# Redesigning a Small Helical Binder for Phosphopantothenoylcysteine Decarboxylase

The target is phosphopantothenoylcysteine decarboxylase from Actinomycetes.

Target sequence: MYSSLPCKRLLVGIAGSIHAVHVPEYLLRFKREFATEIQVIMTRSAGNMVNPQVLEVYTDGDVVDDMWGNATLKAPHIRLTRWAELFLVLPATANIIGKTANGIADDLLSTAILASPHPVVFAPGMNPAMYDTPAVKRNLATLEADGHYVIHPEELTSVTSGEYDTGYGPTTDLVLKHLWHVHMRRVKEGYWDEATAAEPESPSITGADTGVGTNLKSLPLTPVNGAAKPAG

Starting binder: GRRPSGRQRRELRASLRRFLRRIMPQLSEEQVEDALDAFDEIDLDEYEEVFQRFYDQLGFDDDDEQANRIRREFLDDFRRIAR

Every structure, contact and ranking described here was computed, and none of it has been tested in the laboratory.

## E30K/A38K/F39Y

The first variant, E30K/A38K/F39Y, ranked far worse than the starting design, so nothing was carried forward. All three positions lie on the binder's second helix. In the starting design, Glu30 formed a salt bridge with the target's Lys177, Ala38 packed against the target's Met184, and Phe39 packed against its Val187. The model could not place the variant reliably, so its new contacts are unknown. One likely problem is charge: Lys30 would put a positive group where a negative one had been pairing with Lys177. The three substitutions were made together, so their separate effects cannot be told apart.

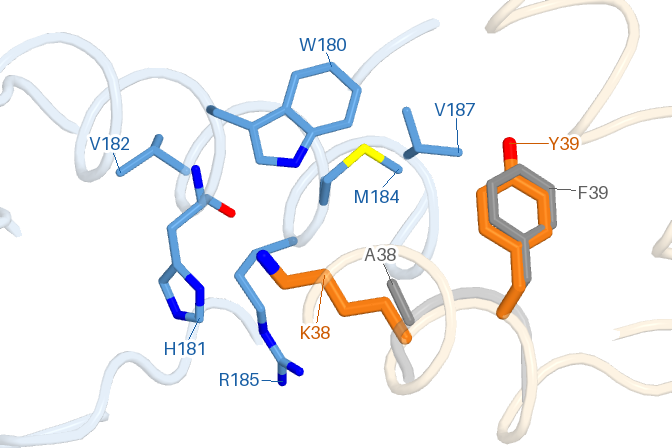
Close-up of A38K and F39Y laid onto the earlier design's pose, with old side chains in gray, new ones in orange and target residues, including Met184 and Val187, in blue. These views use one predicted model apiece and draw its polar contacts as dashes; the text goes by what most predictions agree on, which may be fewer bonds.

## R53N

R53N alone was predicted to be severely damaging, and the starting design remained the running best. Arg53 is on the binder's third helix, where it made only slight contact with the target's Trp192 and Asp193. No trustworthy pose came back for Asn53. Asparagine is shorter and uncharged, so the loss of a positive charge near Asp193 may have contributed. Even so, such light contacts do not really account for so large a drop.

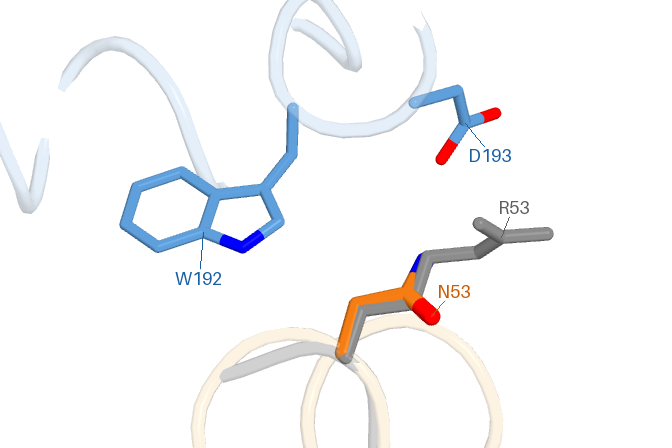
Close-up of R53N laid onto the earlier design's pose, with the target's Trp192 and Asp193.

## Q57K/L58F/F60Y

With Q57K/L58F/F60Y, predicted affinity fell, and the variant was set aside. Gln57, on helix 3, had hydrogen-bonded to the target's Glu85 and Trp192 and packed against both. Leu58 lay at the edge of the target's Leu5 and Pro6, while Phe60, in the following loop, packed on Tyr2 and Ser4. The new side chains could not be placed with confidence. The old contacts do not explain the result, since a positive lysine might have been expected to suit Glu85, and the other two changes may have hidden any benefit.

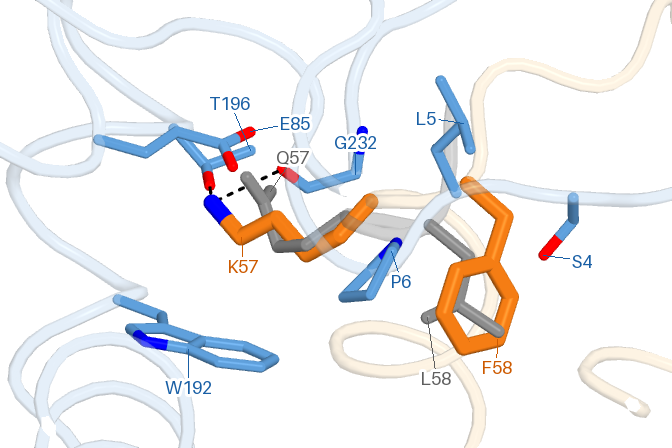
Close-up of Q57K and L58F, with target residues including Leu5, Pro6, Glu85 and Trp192.

## Q57E

Q57E, tested by itself, also ranked worse, and the running best did not change. The substitution replaced the neutral Gln57, with its hydrogen bonds to the target's Glu85 and Trp192, with a side chain of similar size that carries a negative charge. The modelled position of Glu57 was too uncertain to read contacts from. The simplest inference is repulsion: Glu57 would face the target's Glu85, and like charges disfavor each other.

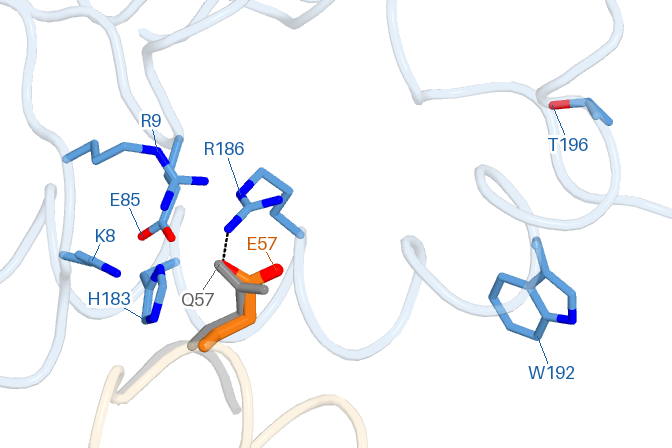
Close-up of Q57E, with target residues including Glu85 and Trp192.

## Q57R

Q57R ranked far better than the starting design and became the running best. In the model, Arg57 formed a salt bridge with the target's Glu85 and packed on Trp192, while its backbone hydrogen-bonded to Lys8. Opposite charges probably explain much of the gain, since arginine can pair with Glu85 where glutamate could not.

The whole binder also shifted. Met24 now packed on the target's Leu5, and Gln26 on Ser3. In exchange, Glu30 lost its salt bridge with Lys177 and ended up near the like-charged Asp173, and Gln31 lost its contacts with Trp180. The predicted improvement came despite those losses.

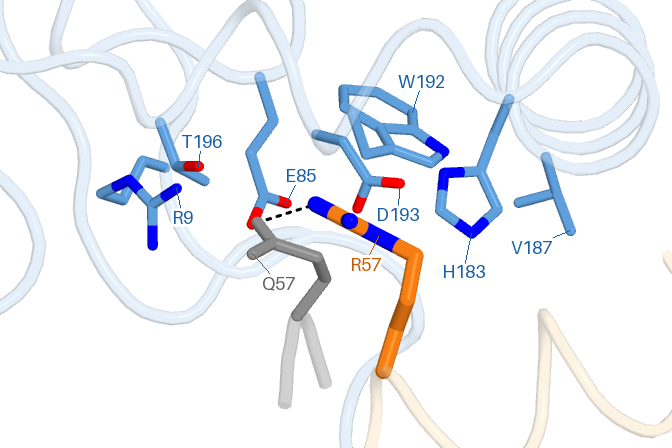
Close-up of Q57R, with target residues including Glu85, Trp192 and Asp193.

## D37T/A38S/R57L

The combination D37T/A38S/R57L sent predicted affinity down sharply, and none of it was kept. Asp37 had been only lightly in contact with the target's His181, and Ala38 packed on His181 and Met184. Arg57 held the salt bridge with Glu85 and the packing on Trp192. No dependable pose was obtained for the variant. Leucine has no charge to offer Glu85, which is a plausible reason for much of the loss, though the helix 2 changes were never separated from it.

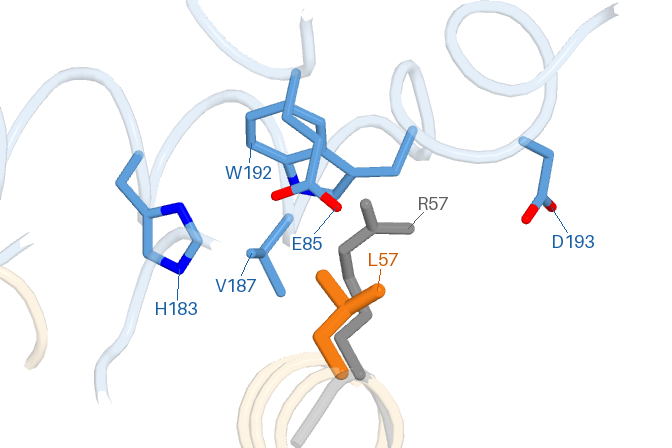
Close-up of R57L laid onto the earlier design's pose, with target residues including Glu85 and Trp192.

## L27F/I42T/F60S

L27F/I42T/F60S was predicted to be strongly damaging, leaving the Arg57 design in place. This time the model did show the new contacts. Phe27 packed on the target's Pro6 and Trp180, where Leu27 had made only slight contact with Glu33 and Trp180. Position 42 stayed marginal, moving from the edge of Met184 to the edge of Lys188. Ser60 still touched Tyr2 and added Ser4.

Nearby, Pro25 exchanged Tyr2 for Ser3, and Gln26 lost its packing on Ser3. This contact list does not explain so large a fall. One possibility is that small, polar Ser60 gives Tyr2 a poorer surface than aromatic Phe60 did.

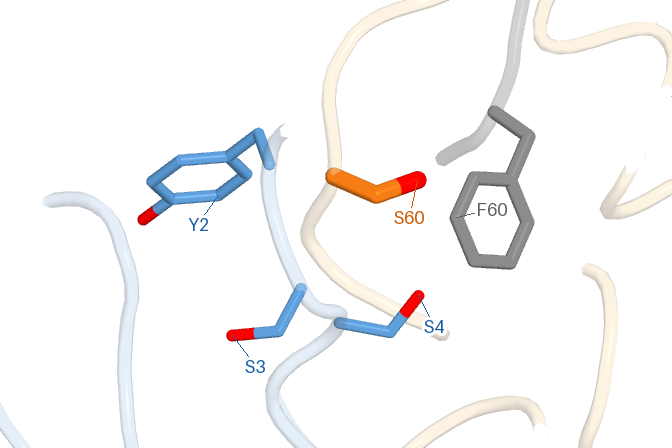
Close-up of F60S, with the old binder laid onto the new pose and the target's Tyr2, Ser3 and Ser4.

## R53A/F54M/R57F

R53A/F54M/R57F ranked far worse, and the running best stood. All three residues are on helix 3. The side chain of Arg53 had hydrogen-bonded to the backbone of the target's Val187 and Lys188 while packing on Val187. Phe54 packed on Trp180, His183 and Met184, and Arg57 paired with Glu85. The variant's pose was not reliable enough to show what replaced these contacts. Removing two arginines at once probably cost important polar and charged interactions, but the share due to F54M is unknown.

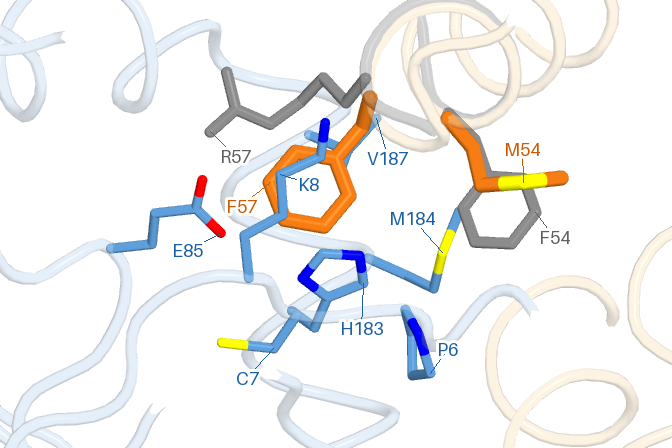
Close-up of F54M and R57F laid onto the earlier design's pose, with target residues including Glu85, His183, Met184 and Val187.

## Q26N

Q26N, a single substitution, brought a large predicted loss and was not carried forward. Gln26 sits in the loop between the first two helices. Its side chain hydrogen-bonded to the backbone of the target's Ser3 and Ser4 and packed on Ser3 and Leu5. Asparagine carries the same amide group on a shorter side chain, and the model found no settled place for it. The likely lesson is about reach: the right chemistry may not help if it stops short of its partner.

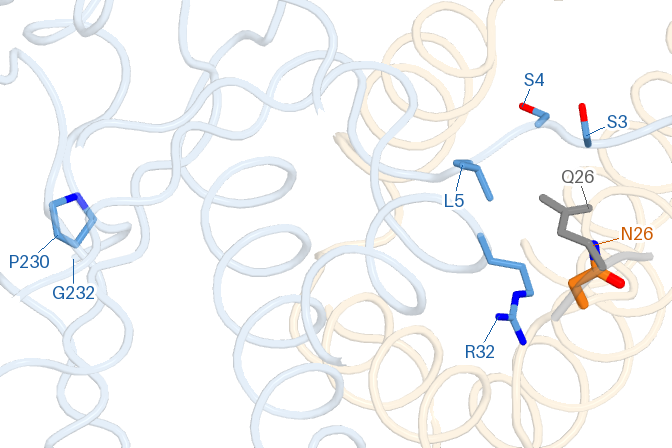
Close-up of Q26N, with target residues including Ser3, Ser4 and Leu5.

## E41D/A67I/I70Y

For E41D/A67I/I70Y, predicted affinity was lower than for the running best, which was retained. Glu41 had made only slight contact with the target's His181, and Asp41 made no lasting contact. On helix 4, Ala67 had packed on Tyr2 and hydrogen-bonded to it through its backbone, whereas Ile67 only grazed Ser3 and Ser4. Ile70 had also packed on Tyr2, but Tyr70 kept no stable partner.

The pose shifted as well, and Ile23 lost its packing on Tyr2 and its backbone hydrogen bond with Ser4. Bulkier side chains at 67 and 70 may have crowded the area around Tyr2, although the three effects cannot be separated.

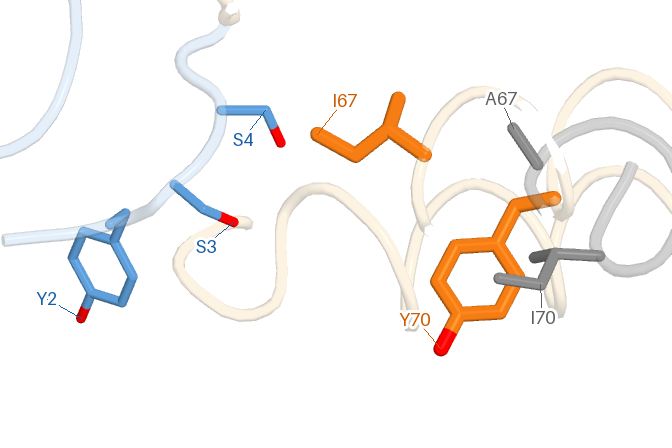
Close-up of A67I and I70Y, with the target's Tyr2, Ser3 and Ser4.

## E46D

E46D was predicted to be highly damaging, so Glu46 stayed. This loop residue had packed on the target's Lys188 and formed a salt bridge with it. Asp46 has the same charge but a shorter side chain, and it held no steady contact with the target. A loss of reach is the likeliest reason.

The binder also moved. Glu30 regained its salt bridge with Lys177, and Gln31 its contacts with Trp180, but Met24 lost Leu5, Gln26 lost its packing on Ser3, and Ile23 lost its backbone hydrogen bond with Ser4.

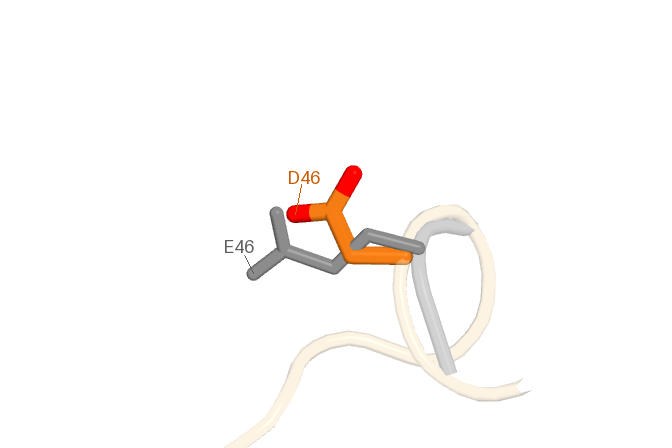
Close-up of E46D, with the old binder laid onto the new pose and no target residue close enough to be drawn.

## L27A/R53N/D64W

L27A/R53N/D64W ranked far worse, and the running best was unchanged. Leu27 had been in slight contact with the target's Glu33 and Trp180. Arg53 hydrogen-bonded through its side chain to the backbone of Val187 and Lys188, and Asp64 hydrogen-bonded to Tyr2 and packed on it. No reliable pose emerged for the variant. R53N had already ranked far worse alone, on the starting design, so it may well have contributed here, but the other two substitutions cannot be ruled out.

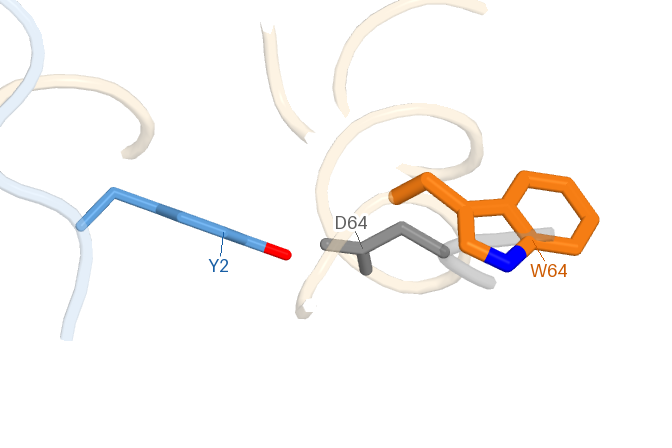
Close-up of D64W laid onto the earlier design's pose, with the target's Tyr2.

## Q31S/D34F/Q66D

Q31S/D34F/Q66D ranked better, and all three substitutions were carried forward into a new running best. On helix 2, Gln31 had packed on the target's Glu33 and Leu176, while Ser31 hydrogen-bonded to Glu33. Asp34 had packed on Lys177 and Trp180, and Phe34 covered those two plus Asp173 and Leu176. On helix 4, Gln66 had touched Met1 and Tyr2, and Asp66 kept only Tyr2.

Elsewhere, the backbones of Gln26 and Ser28 gained hydrogen bonds to Arg32 and Glu33, and Arg53 added packing on Gly190. The broader contact of aromatic Phe34, next to Trp180, is a reasonable candidate for the gain, but no variant tested it alone.

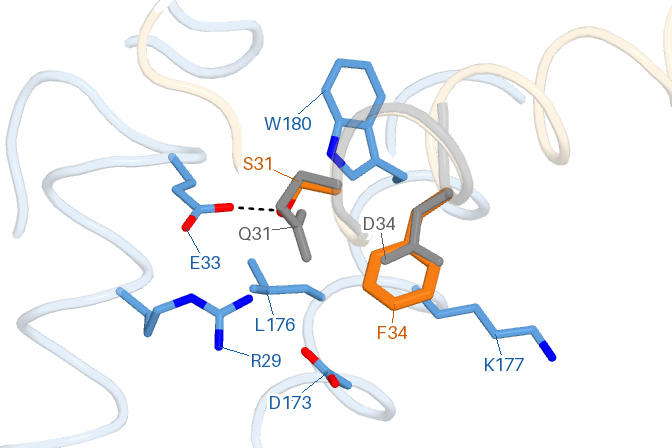
Close-up of Q31S and D34F, with target residues including Glu33, Asp173, Leu176, Lys177 and Trp180.

## P25L/S28N/V50W

Predicted affinity fell with P25L/S28N/V50W, and the previous design was kept. Pro25 had packed on the target's Tyr2, and Leu25 instead shared a backbone hydrogen bond with it. Asn28 kept a hydrogen bond to Glu33 but lost the one made by the Ser28 backbone. On helix 3, Trp50 packed on Met184 as well as Lys188, where Val50 had reached only Lys188.

That added packing did not make up the difference. Gln26 lost its side-chain hydrogen bonds to the backbone of Ser3 and Ser4, along with its own backbone's bond to Arg32, and this is a likely source of the decline.

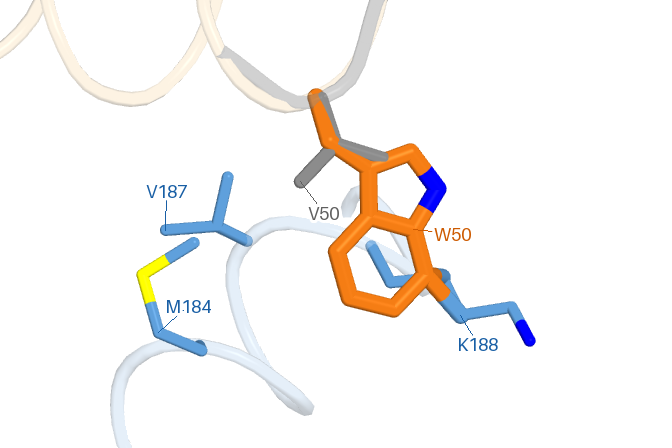
Close-up of V50W, with the target's Met184, Val187 and Lys188.

## L27Y

L27Y ranked worse despite making more contacts of its own, and Leu27 was retained. Leu27 had packed only on the target's Glu33. Tyr27 packed on Leu5, Glu33 and Trp180, and its side chain hydrogen-bonded to the backbone of Glu33. Its neighbors paid for this: Met24 lost its packing on Ser4 and Leu5, and Ile23 lost its backbone hydrogen bond with Ser4. The larger side chain may have pushed this tightly fitted segment out of place.

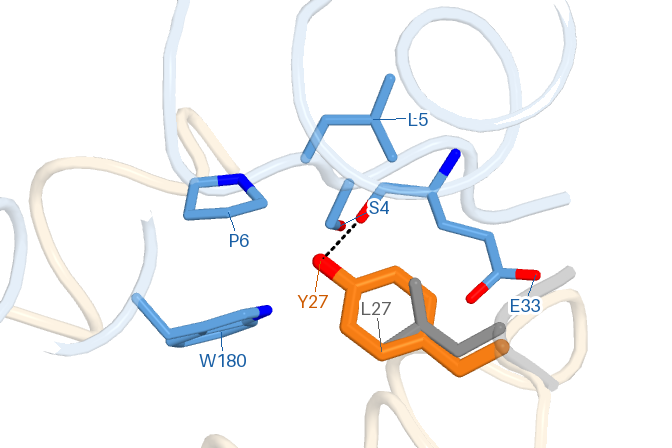
Close-up of L27Y, with target residues including Ser4, Leu5, Glu33 and Trp180.

## The final design

The best design overall was the one carrying Q57R/Q31S/D34F/Q66D, which ranked far better than the starting binder and had a confidently modelled interface.

Final binder: GRRPSGRQRRELRASLRRFLRRIMPQLSEESVEFALDAFDEIDLDEYEEVFQRFYDRLGFDDDDEDANRIRREFLDDFRRIAR

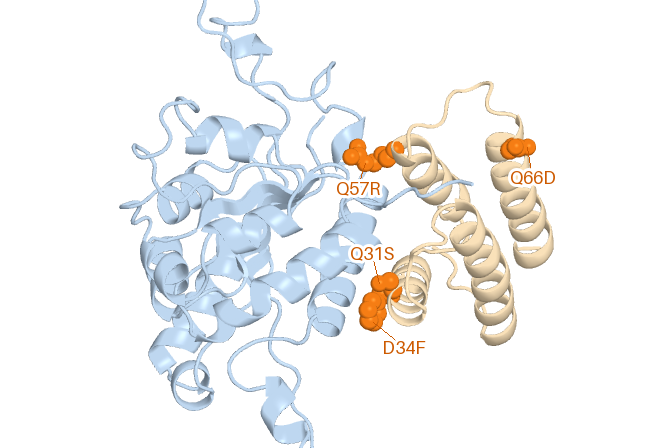
The whole final complex, with the target in pale blue, the binder in pale orange and the side chains that differ from the start shown as orange spheres.

## What this target wants from a binder

The predictions favor a long, positive side chain at binder position 57, facing the target's Glu85 and Trp192. Arginine was the clear choice there. Glutamate ranked worse alone, and lysine, leucine and phenylalanine appeared only in losing combinations, so lysine in particular remains an open question. Arginine is also favored at position 53, near the target's Val187, Lys188 and Asp193: asparagine was damaging alone, and alanine was part of a losing group.

Length matters as much as chemistry at two loop positions. The predictions favor glutamine at 26, reaching the backbone of the target's Ser3 and Ser4, and glutamate at 46, pairing with Lys188. Shortening either by one carbon was predicted to be very costly.

An aromatic residue at 34, against the target's Trp180 and its neighbors, looks promising, with the caution that Phe34 arrived alongside Ser31 and Asp66. Around the target's Tyr2, the final model uses a close-fitting group that includes Ile23, Pro25, Phe60, Asp64, Ala67 and Ile70. Changes to most of these appeared in losing combinations, so keeping them is the safer course, though not a proven need.

What to avoid, on these predictions, is negative charge facing Glu85, shortened side chains at 26 and 46, and extra bulk at 27, where tyrosine gained contacts but disturbed its neighbors. A new contact helps only if the rest of the interface stays in place.